# Side-chain recognition between a nanobody and a PaaI family thioesterase

Target, a PaaI family thioesterase from Actinomycetota: MTEMDEQTRQFLESQGAGELGDRMGIEFTKLSPEHSIARMPAEGNRQPVGLVHGGAYCVIGESLGSVSANIHAVPLGKYAVGVDINATHTRSIREGWVNADCRAVHLGRSMCVHEIVCTDDDGKRLSTIRITNFLKDR

Starting nanobody: EVQLVESGGGLVQAGGSLGLSCSASGLDFSYKPVGWYRQAPGKQREFVARISSGGLTKYADTVKGRFTISRDNAKNTVYLQMNSLKPEDTAVYYCSSGDKHMTLYWGQGTLVTVSS

Computed backbone of the complex, before any changes:
């Protein structure tokens, strides 16, 4: 119960990152509406010439943004639906881990915006992602 | 009403095997991950294994290589085959599944006792 509430942690342990996220090895280590952290391995997520696939960054960004927005939405009686994601990839890696740091840009009653920065194991920026979620009534 | 029911628990000697099952009513497992947890006397409930809707598995380090999770969507049932059992595997075993509102549903549990 260090960086997320116990109910959320049990849910993620029981349910995982979804089928796609689990195939990609996505691991969440901190979850909150304001700041969430995850990582995924390069291995298993490479594009045809051996670099981490640009789309893989989008998947981990989508996962972080969606979970963060949903944690915000639950006490409002709502749930989050992803409606836009934009990513700019500025560095590539072949090995190790993609470390993703997700921070809220806006936490509203109707929408959330998060920015995700992906870094390698040395802290060098790989990708910058913005995701928008709309909040819908339950 | 969502209801998860575990079965298959019992007494087994160390080194033995036991198969557990979890069936659901009011909830369709077909597109959902299903997890197993266990709780030993005086301990917190801990994760054991998970299987995704497509069959991807994850195991706690303490059971990896000894336990196998599987699913039969046609029977709306998930199984946990436990081999090479140790006294420290003694616990009440629970299955769980969740919904889009981040709510977990739990079964009543089934007791597994591993004698030394």
């Amino acid at each position: 119960m260090t960086e997320m509430d116990e109910q959320t942690r049990q849910f993620l342990e029981s349910q995982g990152a979804g089928e796609l996220g689990d195939r990609m090895g996505i691991e969440f280590t901190k979850l909150s509406p304001e700041h969430s952290i995850a990582r995924m391995p390069a291995e298993g997520n490479r594009q045809p010439v051996g670099l981490v696939h640009g789309g893989a960054y989008c998947v981990i960004g989508e996962s972080l943004g969606s979970v963060s927005a949903n944690i915000h939405a639950v006490p409002l009686g709502k749930y989050a639906v992803g409606v836009d994601i934009n990513a700019t990839h500025t560095r590539s890696i072949r090995e190790g881990w993609v470390n993703a740091d997700c921070r809220a840009v806006h936490l509203g009653r109707s929408m959330c915006v998060h920015e995700i920065v992906c870094t390698d194991d040395d802290g060098k920026r790989l990708s910058t992602i913005r995701i928008t979620n709309f909040l819908k009534d339950r | 009403e969502v209801q998860l029911v575990e079965s298959g628990g019992g007494l087994v000697q160390a080194g033995g095997s036991l198969g557990l099952s979890c069936s659901a009513s009011g909830l369709d497992f077909s597109y959902k991950p299903v997890g197993w947890y266990r709780q030993a006397p005086g301990k917190q409930r801990e994760f054991v294994a998970r299987i995704s809707s497509g069959g991807l598995t994850k195991y706690a380090d303490t059971v990896k290589g000894r336990f196998t999770i599987s699913r039969d969507n046609a029977k709306n049932t998930v199984y946990l085959q436990m081999n090479s059992l140790k006294p420290e595997d003694t616990a009440v075993y629970y299955c769980s599944s969740g919904d889009k509102h981040m709510t977990l549903y739990w079964g009543q549990g089934t007791l597994v006792t591993v004698s030394s």

The site comprises the target's helical residues from Q7 to Q15, loop glycines G16 and G18, and a charged helical patch of E19, D22 and R23. Beside them lie V67, N70, I71 and V74 (helical), K78 and Y79 (strand) and R138 (loop). Numbering is sequential along each chain, not by an antibody scheme.

All structures and binding effects are computed, and none has been tested experimentally. Each mutant is compared with the template, the best design so far.

## 1. R50Y

R50Y, in CDR2, gives a predicted loss. The arginine forms a salt bridge with target D22, hydrogen-bonds to the E13 backbone and lies against S14, Q15 and G16. Tyrosine lacks its charge and flexibility, a likely cause, although the mutant yields no reliable complex to inspect.

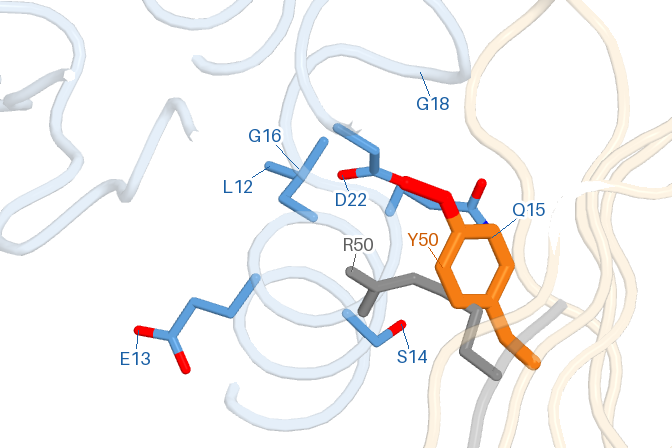
R50Y near target E13, Q15 and D22, with the old side chain gray, the new one orange and target residues blue. The close-ups each come from a single predicted structure, whose polar contacts are dashed; the description keeps to bonds found in a majority of the models.

## 2. R50H/L56F

This CDR2 pair is disfavored by the calculation. Histidine is shorter than arginine and mostly neutral, while phenylalanine enlarges a leucine resting on target D22 and R23. Losing the salt bridge may again matter, but the binding mode is uncertain and the replacements cannot be separated.

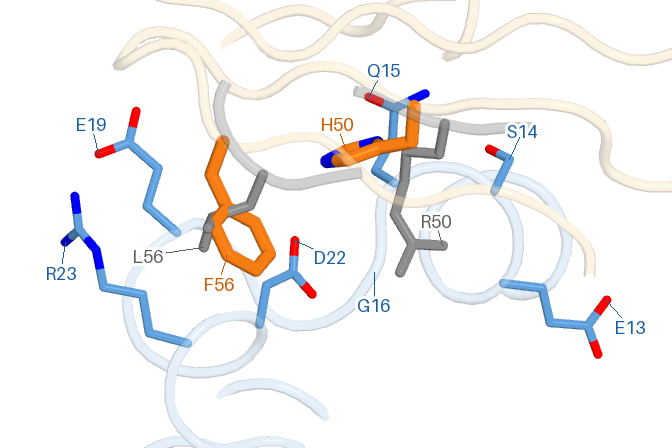
R50H/L56F beside target E13, D22 and R23.

## 3. M102S

With M102S in CDR3, predicted binding is reduced. Methionine packs against target F11 and I71. No dependable pose emerges, but a short, polar serine would presumably leave this hydrophobic surface uncovered.

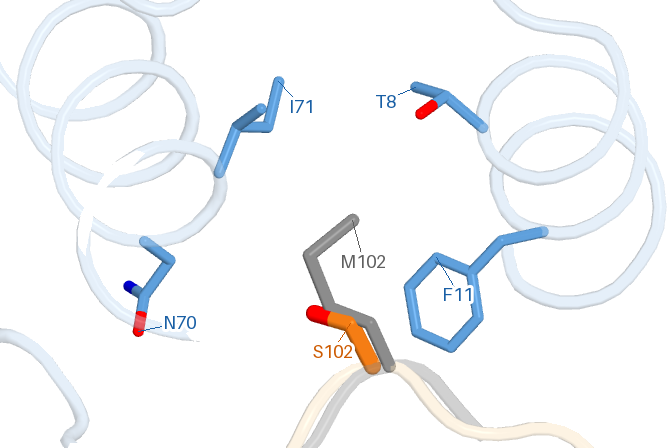
M102S beside target F11 and I71.

## 4. G54N/D99Y/T103S

Predicted binding is essentially unchanged by G54N/D99Y/T103S. In CDR2, N54 only grazes target E19 and R23, whereas glycine made a backbone hydrogen bond to E19. CDR3 positions 99 and 103 remain at the margin of target F11. Hydrogen bonds from binder Y37 to the target's S14 backbone and from binder H101 to target R138 also disappear, without evident net cost. The starting design remains the template.

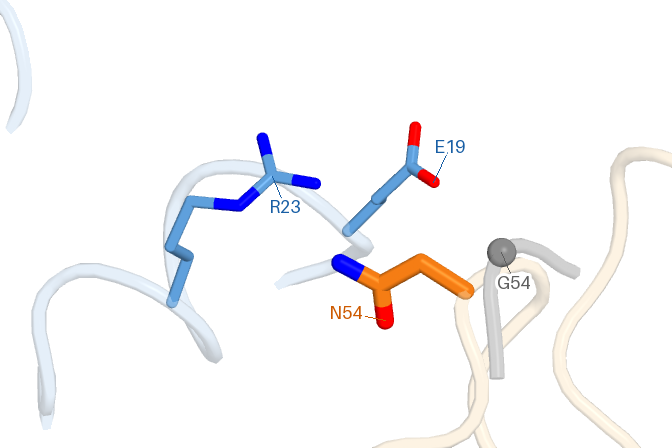
G54N beside target E19 and R23.

## 5. G54D

G54D, in CDR2, is expected to enhance affinity. The aspartate gives up glycine's backbone hydrogen bond to target E19 but forms a salt bridge with R23. That attraction apparently outweighs the repulsion from lying against the like-charged E19. This mutant becomes the template.

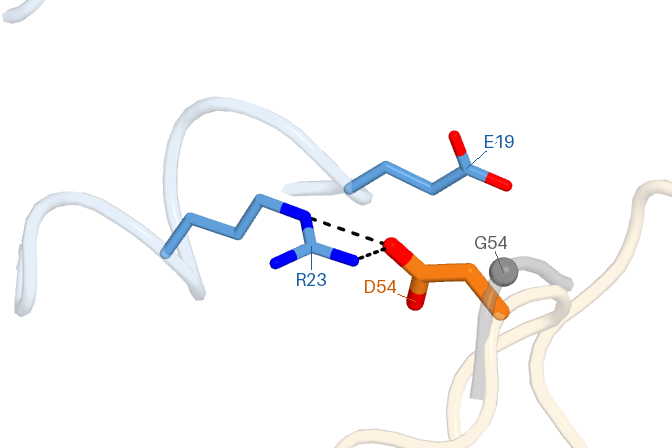
G54D beside target E19 and R23.

## 6. L56Y/S96H/H101D

A large predicted loss follows L56Y/S96H/H101D, spanning CDR2 and CDR3. In the template, L56 rests on target D22, S96 hydrogen-bonds to S14, and H101 contacts Y79 and hydrogen-bonds to R138. The replacements add bulk at the first two positions and remove a ring at the third. Without a trustworthy pose, none can be singled out.

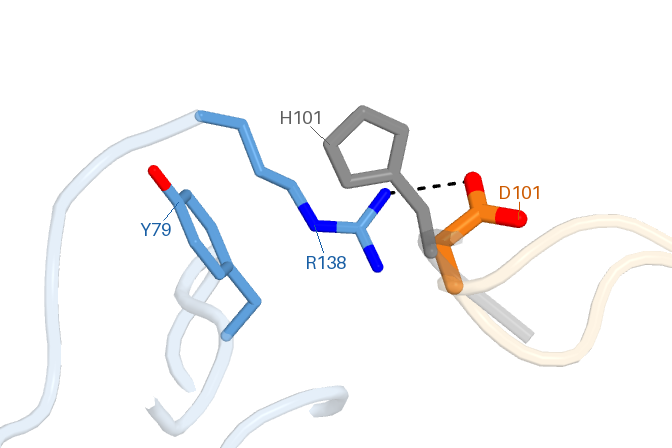
H101D beside target Y79 and R138.

## 7. L56N/D99S/K100T

The L56N/D99S/K100T mutant is predicted to bind more weakly. In CDR3, S99 stays peripheral to target F11, and T100 loses lysine's marginal contact with Y79. In CDR2, N56 no longer packs on target D22, and the salt bridge from binder R50 to D22 disappears. Leucine may help support that ion pair, and added contacts from binder P33 and L104 to target Q15 seem not to compensate.

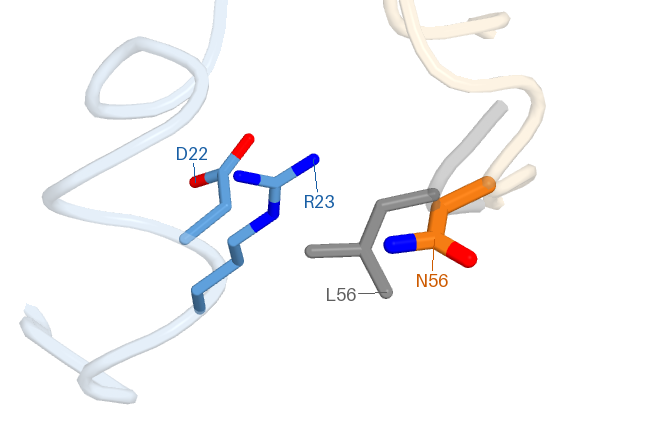
L56N beside target D22 and R23.

## 8. P33N/D54F/S97Y

The calculation disfavors P33N/D54F/S97Y, one replacement in each CDR. N33 adds hydrogen bonds to target Q15, and Y97, like serine, only brushes it. F54 lies against target E19 and R23 but cannot form aspartate's salt bridge, a plausible but unisolated contributor to the loss.

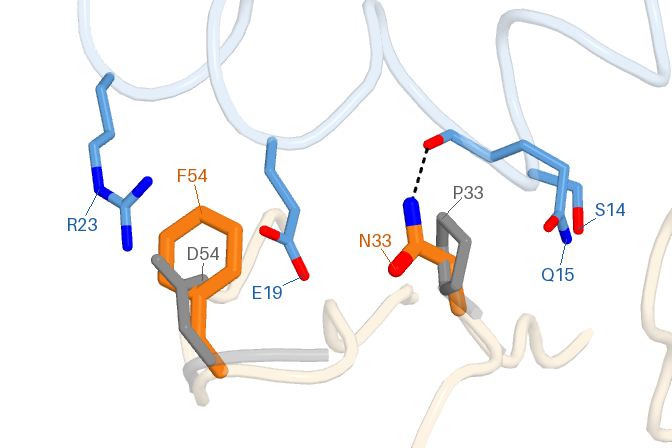
D54F and P33N near target Q15, E19 and R23.

## 9. G98H

G98H, in CDR3, is expected to reduce affinity sharply. Glycine's backbone hydrogen-bonds to target Q15. A side chain could crowd this close approach or alter the loop's conformation, though no convincing complex is available to show either.

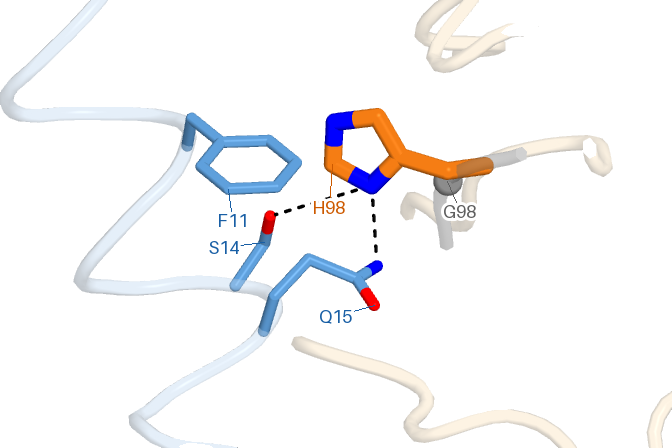
G98H beside target F11, S14 and Q15.

## 10. V34I/H101W

V34I/H101W produces a predicted gain. In CDR1, I34 has only valine's glancing contact with target S14. In CDR3, tryptophan gives up histidine's hydrogen bond to target R138, but its broader ring covers G77 and K78 as well as Y79 and R138. Binder P33 also gains a backbone hydrogen bond to target Q15, and binder Y37 meets target Q10. The wider packing is a likely explanation, although W101 is never tested alone. Both replacements enter the template.

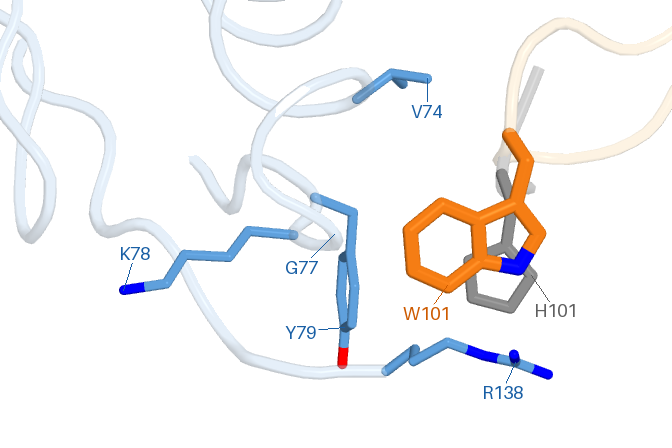
H101W beside target G77, K78, Y79 and R138.

## 11. P33I/G35R/G98S

Predicted binding is greatly reduced by P33I/G35R/G98S. Template residues P33 (CDR1) and G98 (CDR3) both make backbone hydrogen bonds to target Q15, while G35 (CDR1) skirts S14. Enlarging all three, and adding a charge, may disrupt this close fit, but the pose is too uncertain to tell.

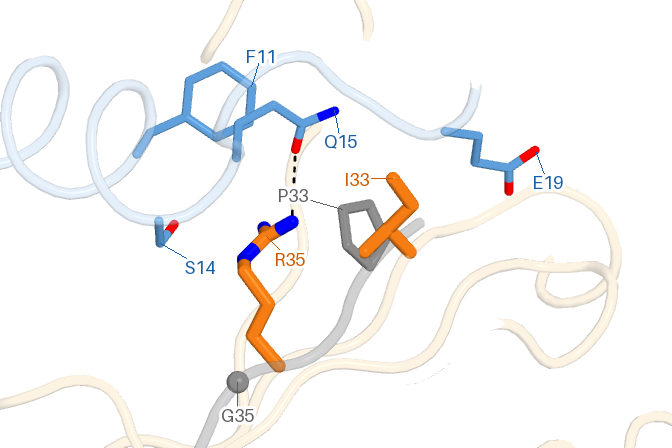
G35R and P33I near target F11, S14 and Q15.

## 12. G35W/D54G

The result of G35W/D54G is a predicted loss. In CDR1, W35 reaches target F11, S14 and Q15, and binder Y37 and R50 gain hydrogen bonds to S14, but binder P33 loses its hold on Q15. In CDR2, G54 trades the salt bridge with target R23 for a backbone hydrogen bond to E19, which binder S52 now also binds. The new contacts apparently do not repay those surrendered.

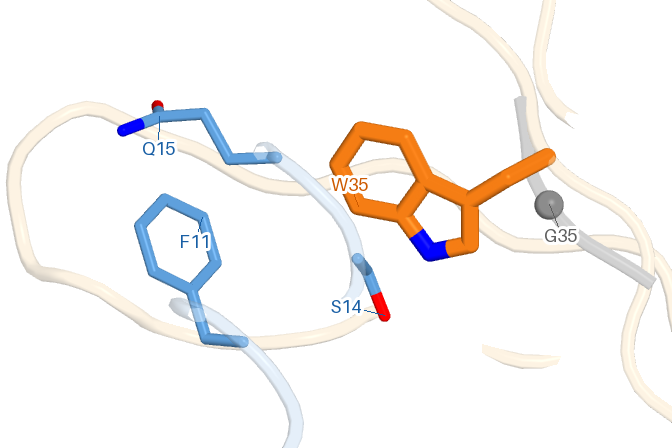
G35W beside target F11, S14 and Q15.

## 13. S97V/M102V

The CDR3 pair S97V/M102V is strongly disfavored by the calculation. Position 97 stays marginal. V102 merely grazes target Q7, T8 and F11, losing methionine's packing on F11 and I71, and binder W101 slips off target K78. Together with M102S, this suggests that position 102 needs length as well as hydrophobicity.

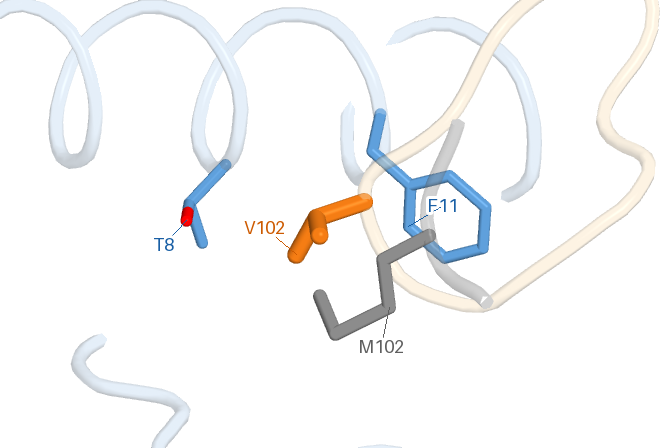
M102V near target T8 and F11, with the old binder laid onto the new pose.

## 14. P33R

With P33R in CDR1, the nanobody is predicted to bind far more weakly. Arginine keeps contact with target Q15, reaches G18 and forms a salt bridge with D22. However, binder G98 loses its hydrogen bond to Q15, and binder R50 and W101 lose packing on target G16 and K78, respectively. The new ion pair seems to come at the expense of the surrounding fit.

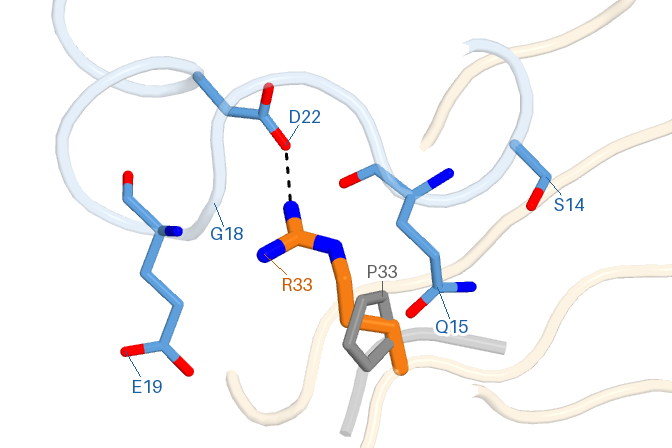
P33R beside target Q15, G18 and D22.

## 15. G98F/L104F

G98F/L104F, in CDR3, brings a large predicted loss. F98 exchanges glycine's backbone hydrogen bond to target Q15 for packing on Q10, F11, S14 and Q15. F104 covers the same residues as leucine: Q10, F11 and S14. Binder M102 gains contact with target V74, but binder P33 loses its hydrogen bond to Q15 and binder Y37 leaves Q10. As with G98H, bulk at position 98 may disturb the close approach to this helix.

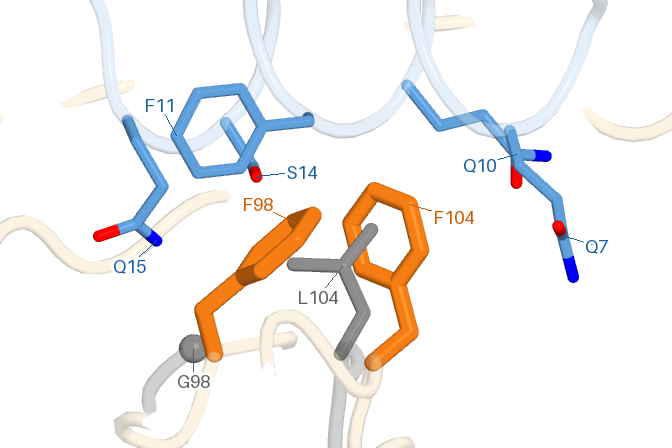
L104F and G98F beside target Q10, F11, S14 and Q15.

## 16. G35W/S52N/D54G

Predicted binding is improved by G35W/S52N/D54G. In CDR1, W35 again covers target F11, S14 and Q15, while G54 in CDR2 gives up the R23 salt bridge and only skims E19. Nearby N52 hydrogen-bonds to target D22, which serine scarcely reached. Binder Y37, F47 and R50 gain contacts with target S14, as Y37 and F47 release E13.

This mutant differs from mutant 12 only by S52N, so asparagine turns a predicted loss into a gain in this background, probably because its longer side chain reaches D22. All three replacements are kept.

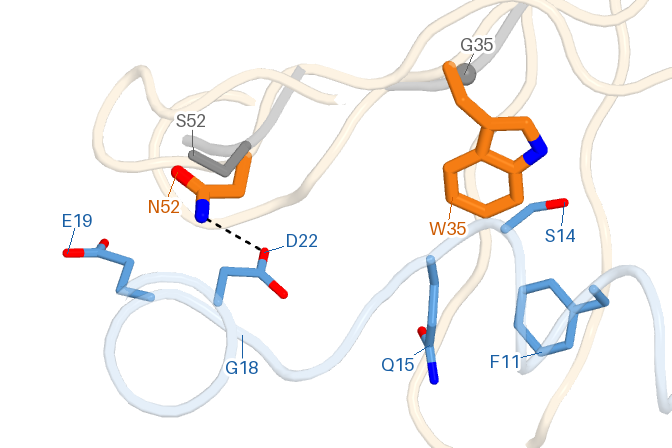
G35W and S52N near target F11, S14, Q15 and D22.

## What the predictions favor

The best design is mutant 16, which differs from the start by V34I/G35W/S52N/H101W, with position 54 back to glycine. Its modeled interface is confident, and its predicted binding is greatly improved over the start.

Final nanobody: EVQLVESGGGLVQAGGSLGLSCSASGLDFSYKPIWWYRQAPGKQREFVARINSGGLTKYADTVKGRFTISRDNAKNTVYLQMNSLKPEDTAVYYCSSGDKWMTLYWGQGTLVTVSS

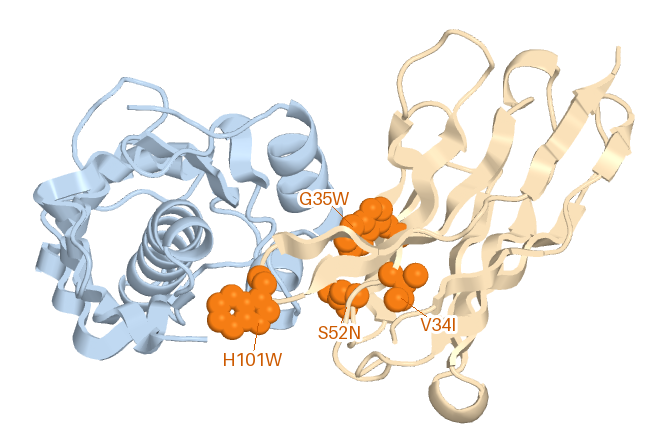
The final complex, target pale blue and binder pale orange, with side chains that differ from the start as orange spheres.

On the target's hydrophobic face, the predictions favor a long, nonpolar side chain at binder position 102, where methionine finally touches F11, L12, N70, I71 and V74. A broad aromatic ring at 101 suits target Y79 and R138. Binder W35 and L104 add cover for F11, though W35 is favored only alongside N52.

The polar face calls for arginine at binder position 50 and asparagine at 52, both engaging target D22, with L56 packed alongside. Binder S53 hydrogen-bonds to target E19, and framework Y37 and R45 to S14 and Q10, respectively. Aspartate at 54 helps in the starting background but is absent from the best design.

The predictions argue against replacing binder R50, shortening M102, adding bulk at G98 or placing arginine at 33. Around target S14 and Q15, an added contact can cost more than it brings if it unsettles its neighbors.